Residue replacements in a minibinder against Centromere protein S

Target, Centromere protein S: MEEEEWSEEQQRFSYLQRLKAAVHYTVGCLCEEVASDKDMQFSKQTIAAISEVTFGQCENFAKDLEMFARHAKRSTINTEDVKLLARRSHSLLKYITEKNEDIAQLNLEKKAKKKKKLEDENRNSVESAEAGVEESEN

Starting binder: SRMSRKERALLLLVILAVALSPDSQKLIFGDDSDEEVDEILDAVEDDDEEALDEALDRFEDDNDNDVFDLLFDLFSFEFSS

Predicted complex (target, then binder):
């Protein structure tokens, strides 16, 4: 009686096939949405080609992100790493840089609001203690 | 807020792309993300849109970070006409 043993390589290959099938499904959904928006149809061959190109780009992004973390010896990935993904396309890099600046500005505003809120709460706590408004209802 | 079908597909694509590299997945989504990705893959394979929506919503709630947001913007640009 023969026992079946799955190597780590076989398990990873099977998992990658699951991921590839899911990418094809997802691209099909995107193509349907674009076709509906533009009142057009994509052939099955066109959808398959888009799916293969998309999967290849996804692989390249994953390799690049892994390489960036390895090069920087960081235990985290940050938004600058995402900008590096766009390094080869001027229009994409411009767009992503603008979005990254928007995110950074929003975070600065959140940090400033949090700091102000903490200061206001500290002042309000002192005023509340003086006024004796701490009455428990629970 | 309710995701459109296009937004859902783009979100899914981002998750799948990161999952192609286990190191990147761990660094961006955390150590426990393997189970979340498996839930998403199961929902896709079952063609269960409700399960897929729930799995994606949970994933997005658990992974509310700037890197994920910026990756979504990158993929949105690539797929805009």
């Amino acid at each position: 009686m023969e026992e079946e043993e799955w190597s780590e390589e076989q398990q990873r290959f099977s998992y990658l096939q699951r991921l590839k099938a899911a990418v094809h499904y997802t691209v099909g959904c995107l193509c349907e949405e674009v076709a509906s928006d533009k009142d057009m149809q994509f052939s099955k061959q066109t959808i398959a080609a888009i799916s293969e190109v998309t999967f290849g780009q996804c692989e390249n992004f994953a390799k690049d992100l892994e390489m960036f973390a390895r090069h920087a010896k960081r235990s985290t990935i940050n938004t600058e790493d995402v900008k590096l993904l766009a390094r080869r396309s001027h229009s994409l890099l411009k767009y992503i840089t603008e979005k990254n600046e928007d995110i950074a500005q929003l975070n600065l505003e959140k940090k400033a609001k949090k700091k102000k809120k903490l200061e206001d709460e500290n002042r309000n706590s002192v005023e509340s203690a003086e006024a004796g408004v701490e009455e428990s209802e629970n | 807020s309710r995701m459109s079908r296009k937004e859902r597909a783009l979100l899914l694509l981002v998750i799948l792309a990161v999952a192609l590299s286990p190191d990147s997945q761990k660094l961006i989504f955390g150590d426990d993300s393997d189970e979340e990705v498996d839930e998403i893959l199961d929902a896709v394979e079952d063609d269960d849109e409700e399960a897929l929506d729930e799995a994606l919503d949970r994933f997005e709630d658990d992974n509310d970070n700037d890197v994920f947001d910026l990756l979504f913007d990158l993929f949105s640009f690539e797929f805009s006409s």

All structures and binding outcomes described here are computed predictions, not measurements.

Trial 1. L16F+L70R is applied to the starting binder, the first reference (the best design so far). Binder L16 touches target A22 and V23, and L70 lies among target T79, V82, I96, K99, N100 and I103. By the model's reckoning, the variant binds about as well as the reference, which is retained. F16 adds target L19 while R70 keeps only T79 and V82, so a gain may offset a loss.

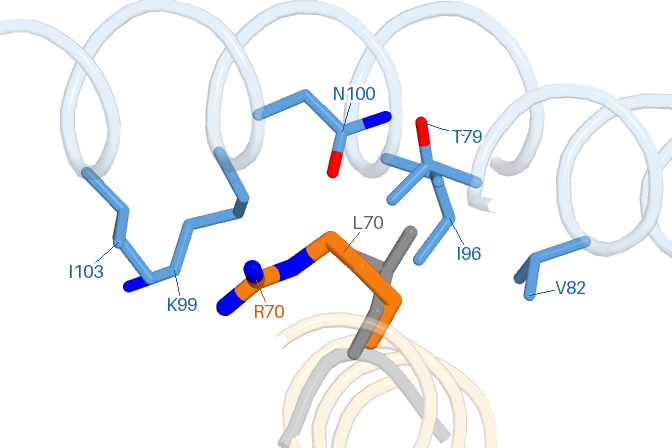
L70R, with the old side chain gray, the new one orange, and target T79, V82, I96, K99, N100 and I103 blue. Only one of the repeated predictions is pictured each time, with dashes for its possible hydrogen bonds; a bond that most other predictions lack is treated as absent in the text.

Trial 2. L16Y+A19I+D47L changes residues that respectively contact target A22 and V23, rest on L19, and graze Y25. Predicted binding holds steady, and the reference stays. Y16 hydrogen-bonds to target T26 and L47 packs against Y25, but binder L10 and L13 lose hydrophobic contacts, perhaps cancelling any benefit.

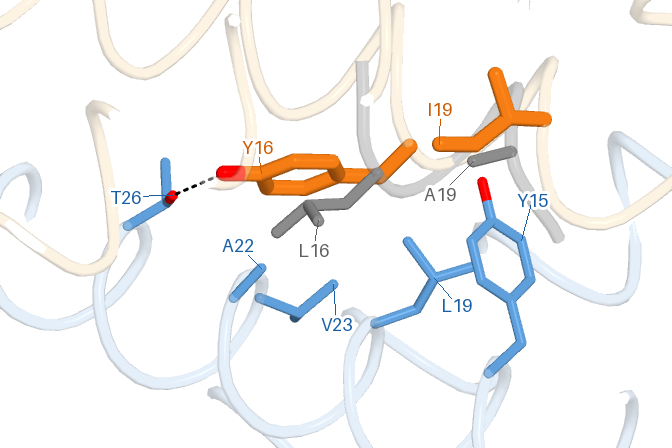
L16Y+A19I beside target L19, A22, V23 and T26.

Trial 3. In A17T+L27M, the original alanine touches target C58, and the leucine meets target loop residues S75 and I77. The modelled complex is likely tighter, and this variant becomes the reference. T17 stays on C58, while M27 additionally reaches target T76. Flexible methionine may follow the loop better, although neither replacement is tested alone.

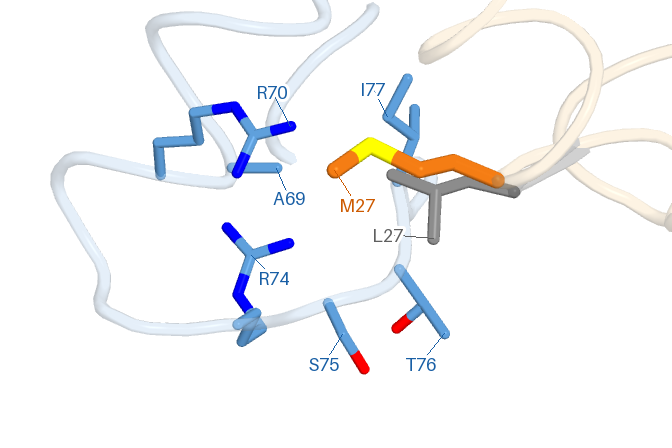
L27M beside target S75, T76 and I77.

Trial 4. D73E+S76Y+F77Y alters binder helix 5, where D73 touches target K99, S76 has no stable partner, and F77 lies against target S91, L92 and Y95. The predicted association seems to improve, and all three are carried forward. E73 hydrogen-bonds to Y95 and Y77 to S91, while Y76 only brushes Y95. Adding polar bonds without sacrificing packing plausibly explains the joint gain.

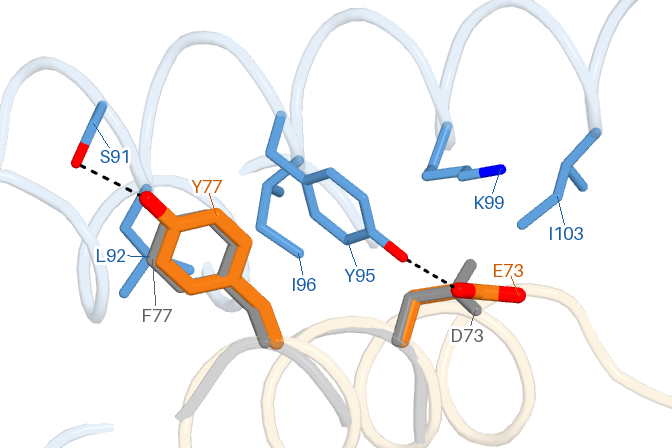
D73E+F77Y beside target S91, L92, Y95 and K99.

Trial 5. S21N+Y77M replaces a serine that touches target A62 and hydrogen-bonds to E66, and the tyrosine bonded to target S91. The swap is expected to leave an equally good binder, and is not kept. N21 preserves the serine's contacts. M77 loses S91 but still covers target L92 and Y95, suggesting that the S91 bond is dispensable.

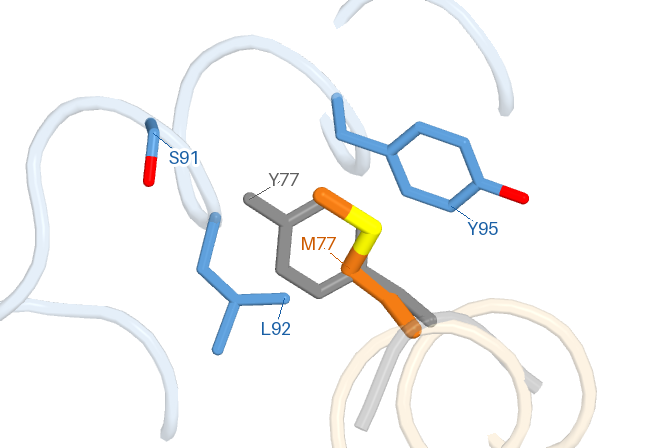
Y77M beside target S91, L92 and Y95.

Trial 6. T17V+Y76D changes the threonine on target C58 and the tyrosine skimming target Y95. The variant's computed interaction is far weaker than that of the reference, which stands. Both new residues keep these contacts, though binder L13 loses C58. The contacts do not explain so large a decline.

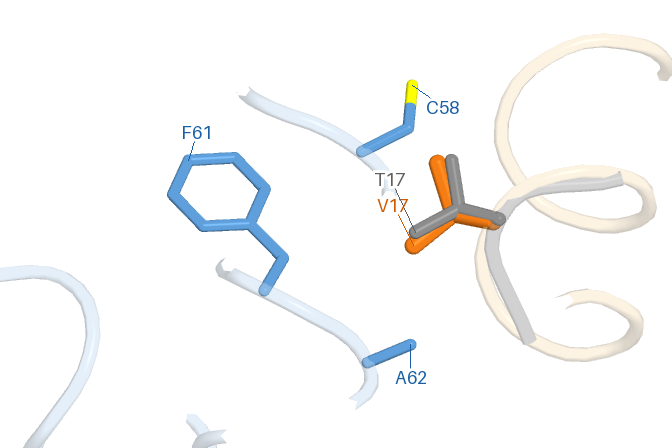
T17V beside target C58, F61 and A62.

Trial 7. In L41H+D66H, the original leucine packs against target Y15, R18 and L19, and the aspartate touches target I103 and hydrogen-bonds to N107. By the model's reckoning, the variant is a far weaker binder, and it is discarded. H66 gains hydrogen bonding to target N100, but H41 retains only L19, and binder D38 loses its salt bridge to R18. Disruption around R18 may outweigh the new bonding.

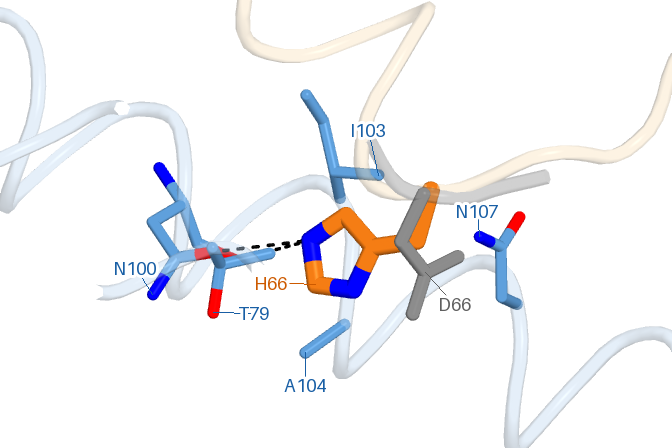
D66H beside target T79, N100, I103 and N107.

Trial 8. R5M+L13P+L52E replaces an arginine salt-bridged to target E33, a leucine nestled among target V23, T26, T54 and C58, and a leucine grazing target Y25. Predicted binding deteriorates sharply, and the reference stays. M5 has no lasting contact, P13 keeps only T26, and E52 remains peripheral. Proline probably both underfills the site and distorts binder helix 1, though its effect is not isolated.

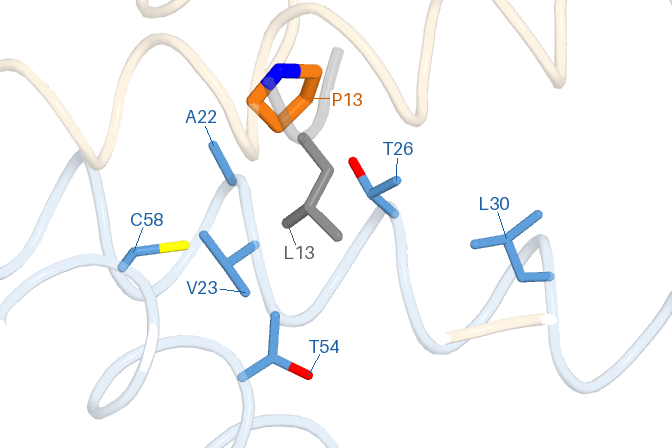
L13P beside target V23, T26, T54 and C58.

Trial 9. Y77L+F79S removes the aromatic rings lying on target S91, L92 and Y95 and on target L30, respectively. The modelled complex is likely looser, and the pair is dropped. L77 keeps L92 and Y95, S79 makes no steady contact, and binder E73 loses its bond to Y95. Since M77 is tolerated with the same partners as L77, the loss of F79 may matter more.

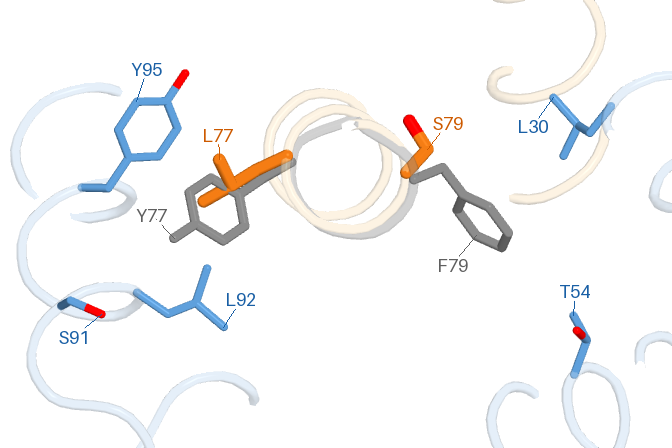
Y77L+F79S beside target L30, S91, L92 and Y95.

Trial 10. V37S+L41K changes a valine at the edge of target Y15 and the leucine on target Y15, R18 and L19. The predicted association seems to deteriorate greatly, so the reference is unchanged. The binder cannot be placed reliably, leaving its new contacts unknown. A positive charge replacing hydrophobic packing beside R18 is one possible cause.

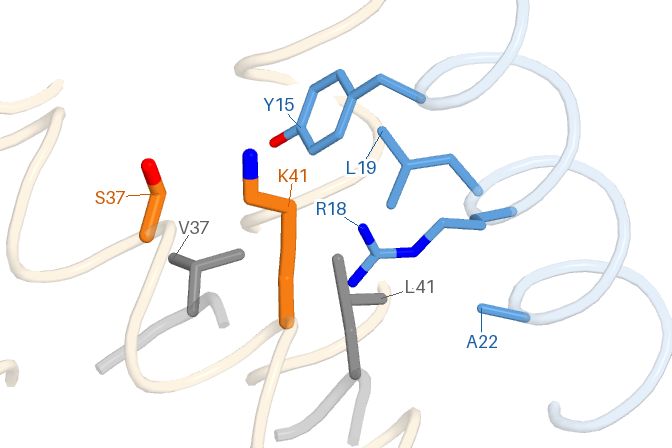
V37S+L41K with target Y15, R18, L19 and A22.

Trial 11. R5H+L20I replaces the arginine paired with target E33 and a leucine contacting target L19, F55, C58 and E59. The swap is expected to leave binding about equal, and is not adopted. H5 touches E33 without a salt bridge, and I20 loses L19. Binder M27 gains contacts, including a backbone hydrogen bond with target I77, which may compensate.

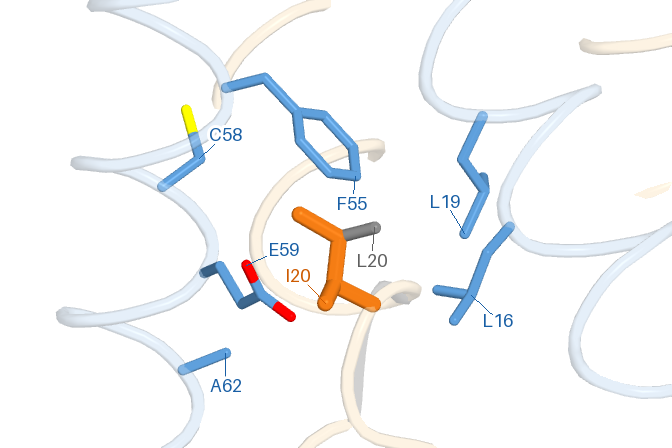
L20I beside target L19, F55, C58 and E59.

Trial 12. K6M+L41M changes a lysine lightly touching target L30 and E33, and the leucine on target Y15, R18 and L19. The variant's computed interaction is weaker than that of the reference, which stands. Both methionines keep their predecessors' partners, while binder L13 loses target V23. The contacts explain little, though leucine's branched shape may fit position 41 better.

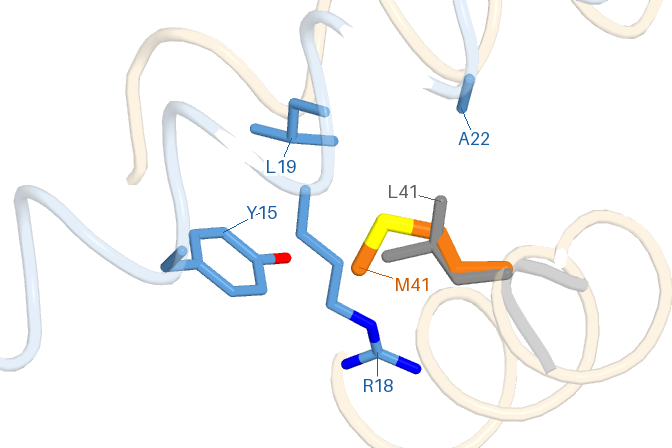
L41M beside target Y15, R18 and L19.

Trial 13. V37L+D42S replaces the valine grazing target Y15 and an aspartate salt-bridged to target R18. By the model's reckoning, the variant is as good a binder as the reference, which is retained. L37 remains marginal and S42 forfeits the bridge. Binder D38 and E45 still pair with R18, which probably makes D42 expendable.

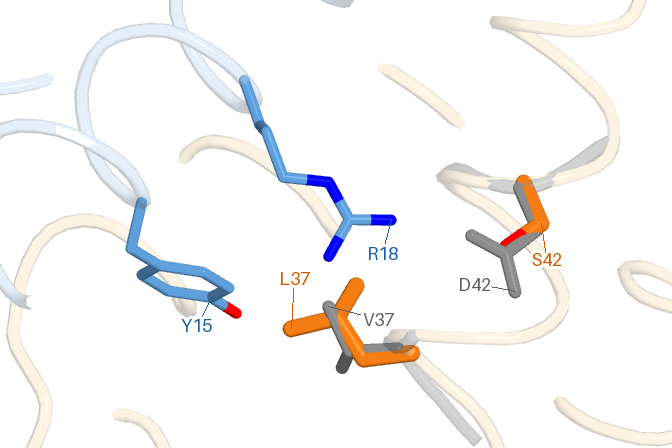
V37L+D42S beside target Y15 and R18.

Trial 14. In S24A+V67A, the original serine hydrogen-bonds to the backbone of target A62, and the valine touches target I77, N78 and T79. Predicted binding improves, and this variant becomes the reference. A24 makes only glancing contacts and A67 loses T79, but binder M27 gains packing against target E66 and a backbone hydrogen bond with I77. Smaller side chains may let the target loop settle against the binder.

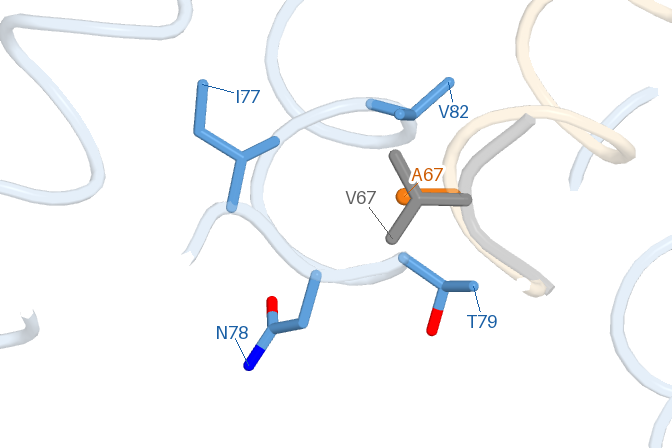
V67A beside target I77, N78 and T79.

Trial 15. I28A+L71Y changes residues resting on target I77 and V82, respectively. The modelled complex is likely much looser, and the pair is discarded. A28 scarcely reaches I77, Y71 moves onto target F61, L65 and L85, and binder L13 loses target C58. Lost loop packing, a bulky ring shifting the interface, or both could be responsible.

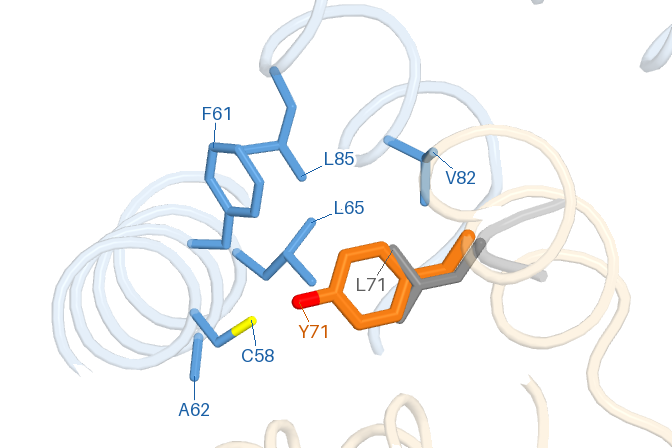
L71Y beside target F61, L65, V82 and L85.

Trial 16. L16I+D23E+A24Q replaces the leucine on target A22 and V23, an aspartate against the like-charged target E66, and an alanine skimming target A62, E66 and I77. The predicted association seems to deteriorate severely, and the reference stays. I16 adds target L19, E23 remains near E66, and Q24 hydrogen-bonds to the target backbone at S75 and I77. However, binder R5, L12 and L13 all lose packing, suggesting that helix 1 is displaced.

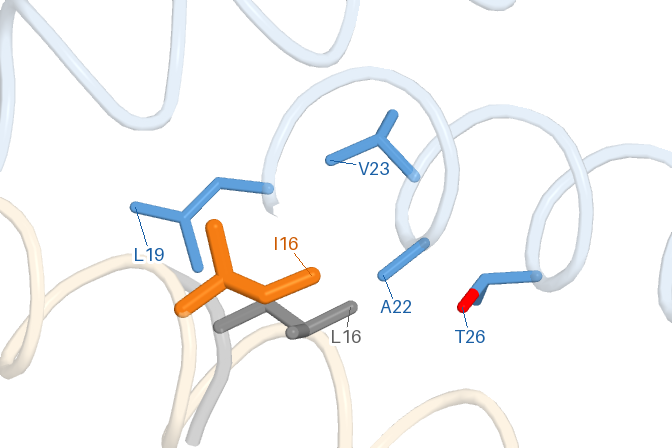
L16I beside target L19, A22 and V23.

Trial 17. L41R+E73K changes the leucine on target Y15, R18 and L19, and the glutamate that bonds to target Y95 and touches K99. The swap is expected to leave a weaker binder, and is dropped. R41 loses L19 and sits close to R18, while K73 loses the Y95 bond. Each puts a positive charge beside a positive target residue, so repulsion may compound the lost contacts.

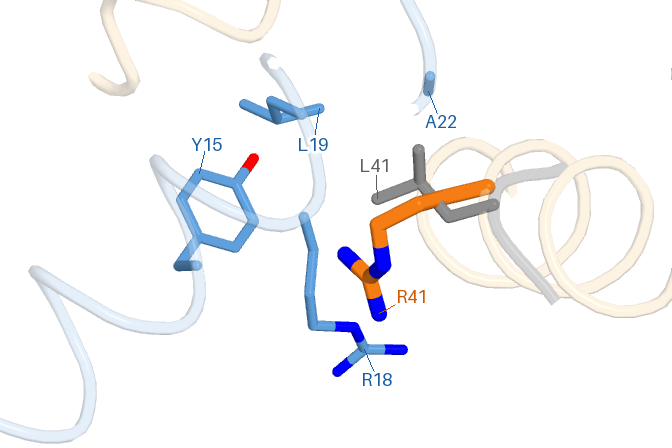
L41R beside target Y15, R18 and L19.

Trial 18. R5E+Y77P replaces the arginine bridged to target E33 and the tyrosine on target S91, L92 and Y95. The variant's computed interaction is weaker than that of the reference, which stands. E5 hardly reaches E33, P77 keeps only Y95, and binder E73 loses its bond to Y95. Charge reversal and proline's poor fit in a helix may both contribute.

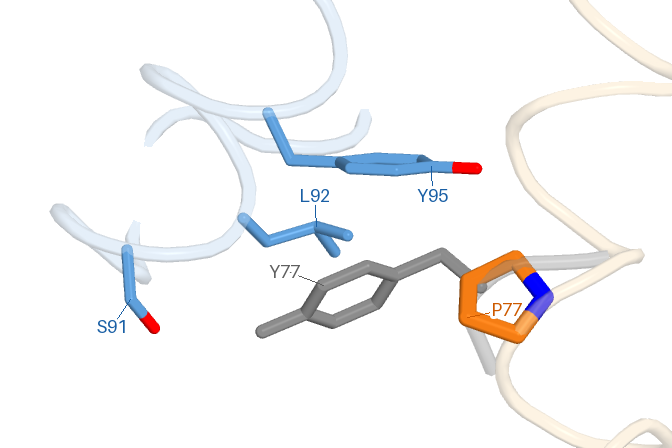
Y77P beside target S91, L92 and Y95.

Trial 19. T17S+D23N changes the threonine on target C58 and the aspartate beside target E66. By the model's reckoning, the variant binds about as well as the reference, and it is not adopted. S17 keeps C58, and N23 exchanges a like-charge contact for a hydrogen bond to E66. The original repulsion may therefore cost little.

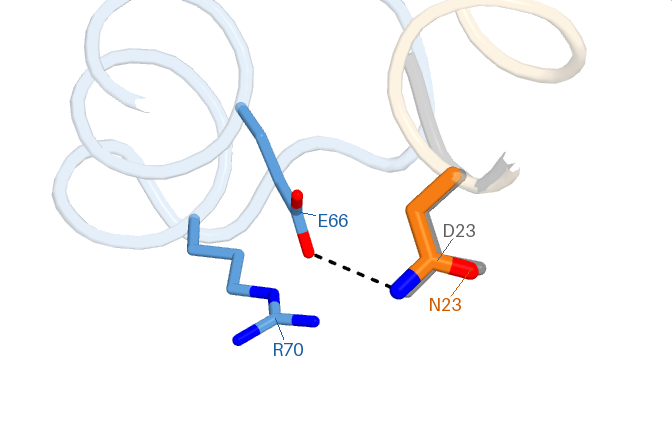
D23N beside target E66 and R70.

The best design overall is the trial 14 variant, carrying A17T+S24A+L27M+V67A+D73E+S76Y+F77Y. It is predicted to bind far better than the starting binder, with a confidently modelled interface.

Final binder: SRMSRKERALLLLVILTVALSPDAQKMIFGDDSDEEVDEILDAVEDDDEEALDEALDRFEDDNDNDAFDLLFELFYYEFSS

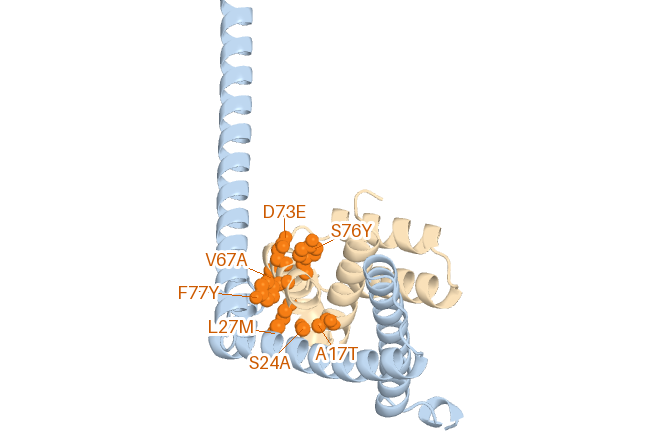
The final complex, with the target pale blue, the binder pale orange, and side chains that differ from the start as orange spheres.

The predictions favor a broad hydrophobic interface. In binder helix 1, leucines 13, 16 and 20 cover the target surface around L19, V23 and C58. In helix 5, binder L70, L71, L74 and F75 cover the region around target F61, V82 and I96, while F79 meets target L30. Leucine appears preferred at binder position 41, since every variant replacing it fares worse, though always alongside another replacement.

Around this core, the predictions favor acidic binder residues facing target R18, E73 and Y77 near target Y95 and S91, and a small hydroxyl-bearing residue at binder position 17. Along the target loop at S75 to N78, they favor binder M27 with alanines at 24 and 67. These preferences all come from combined replacements. The changes to avoid, by the same predictions, are prolines in contacting helices, positive charge at binder position 41, and probably smaller side chains at 28 and 79 or bulkier ones at 24 and 71. An added hydrogen bond is not expected to help when existing packing is lost with it.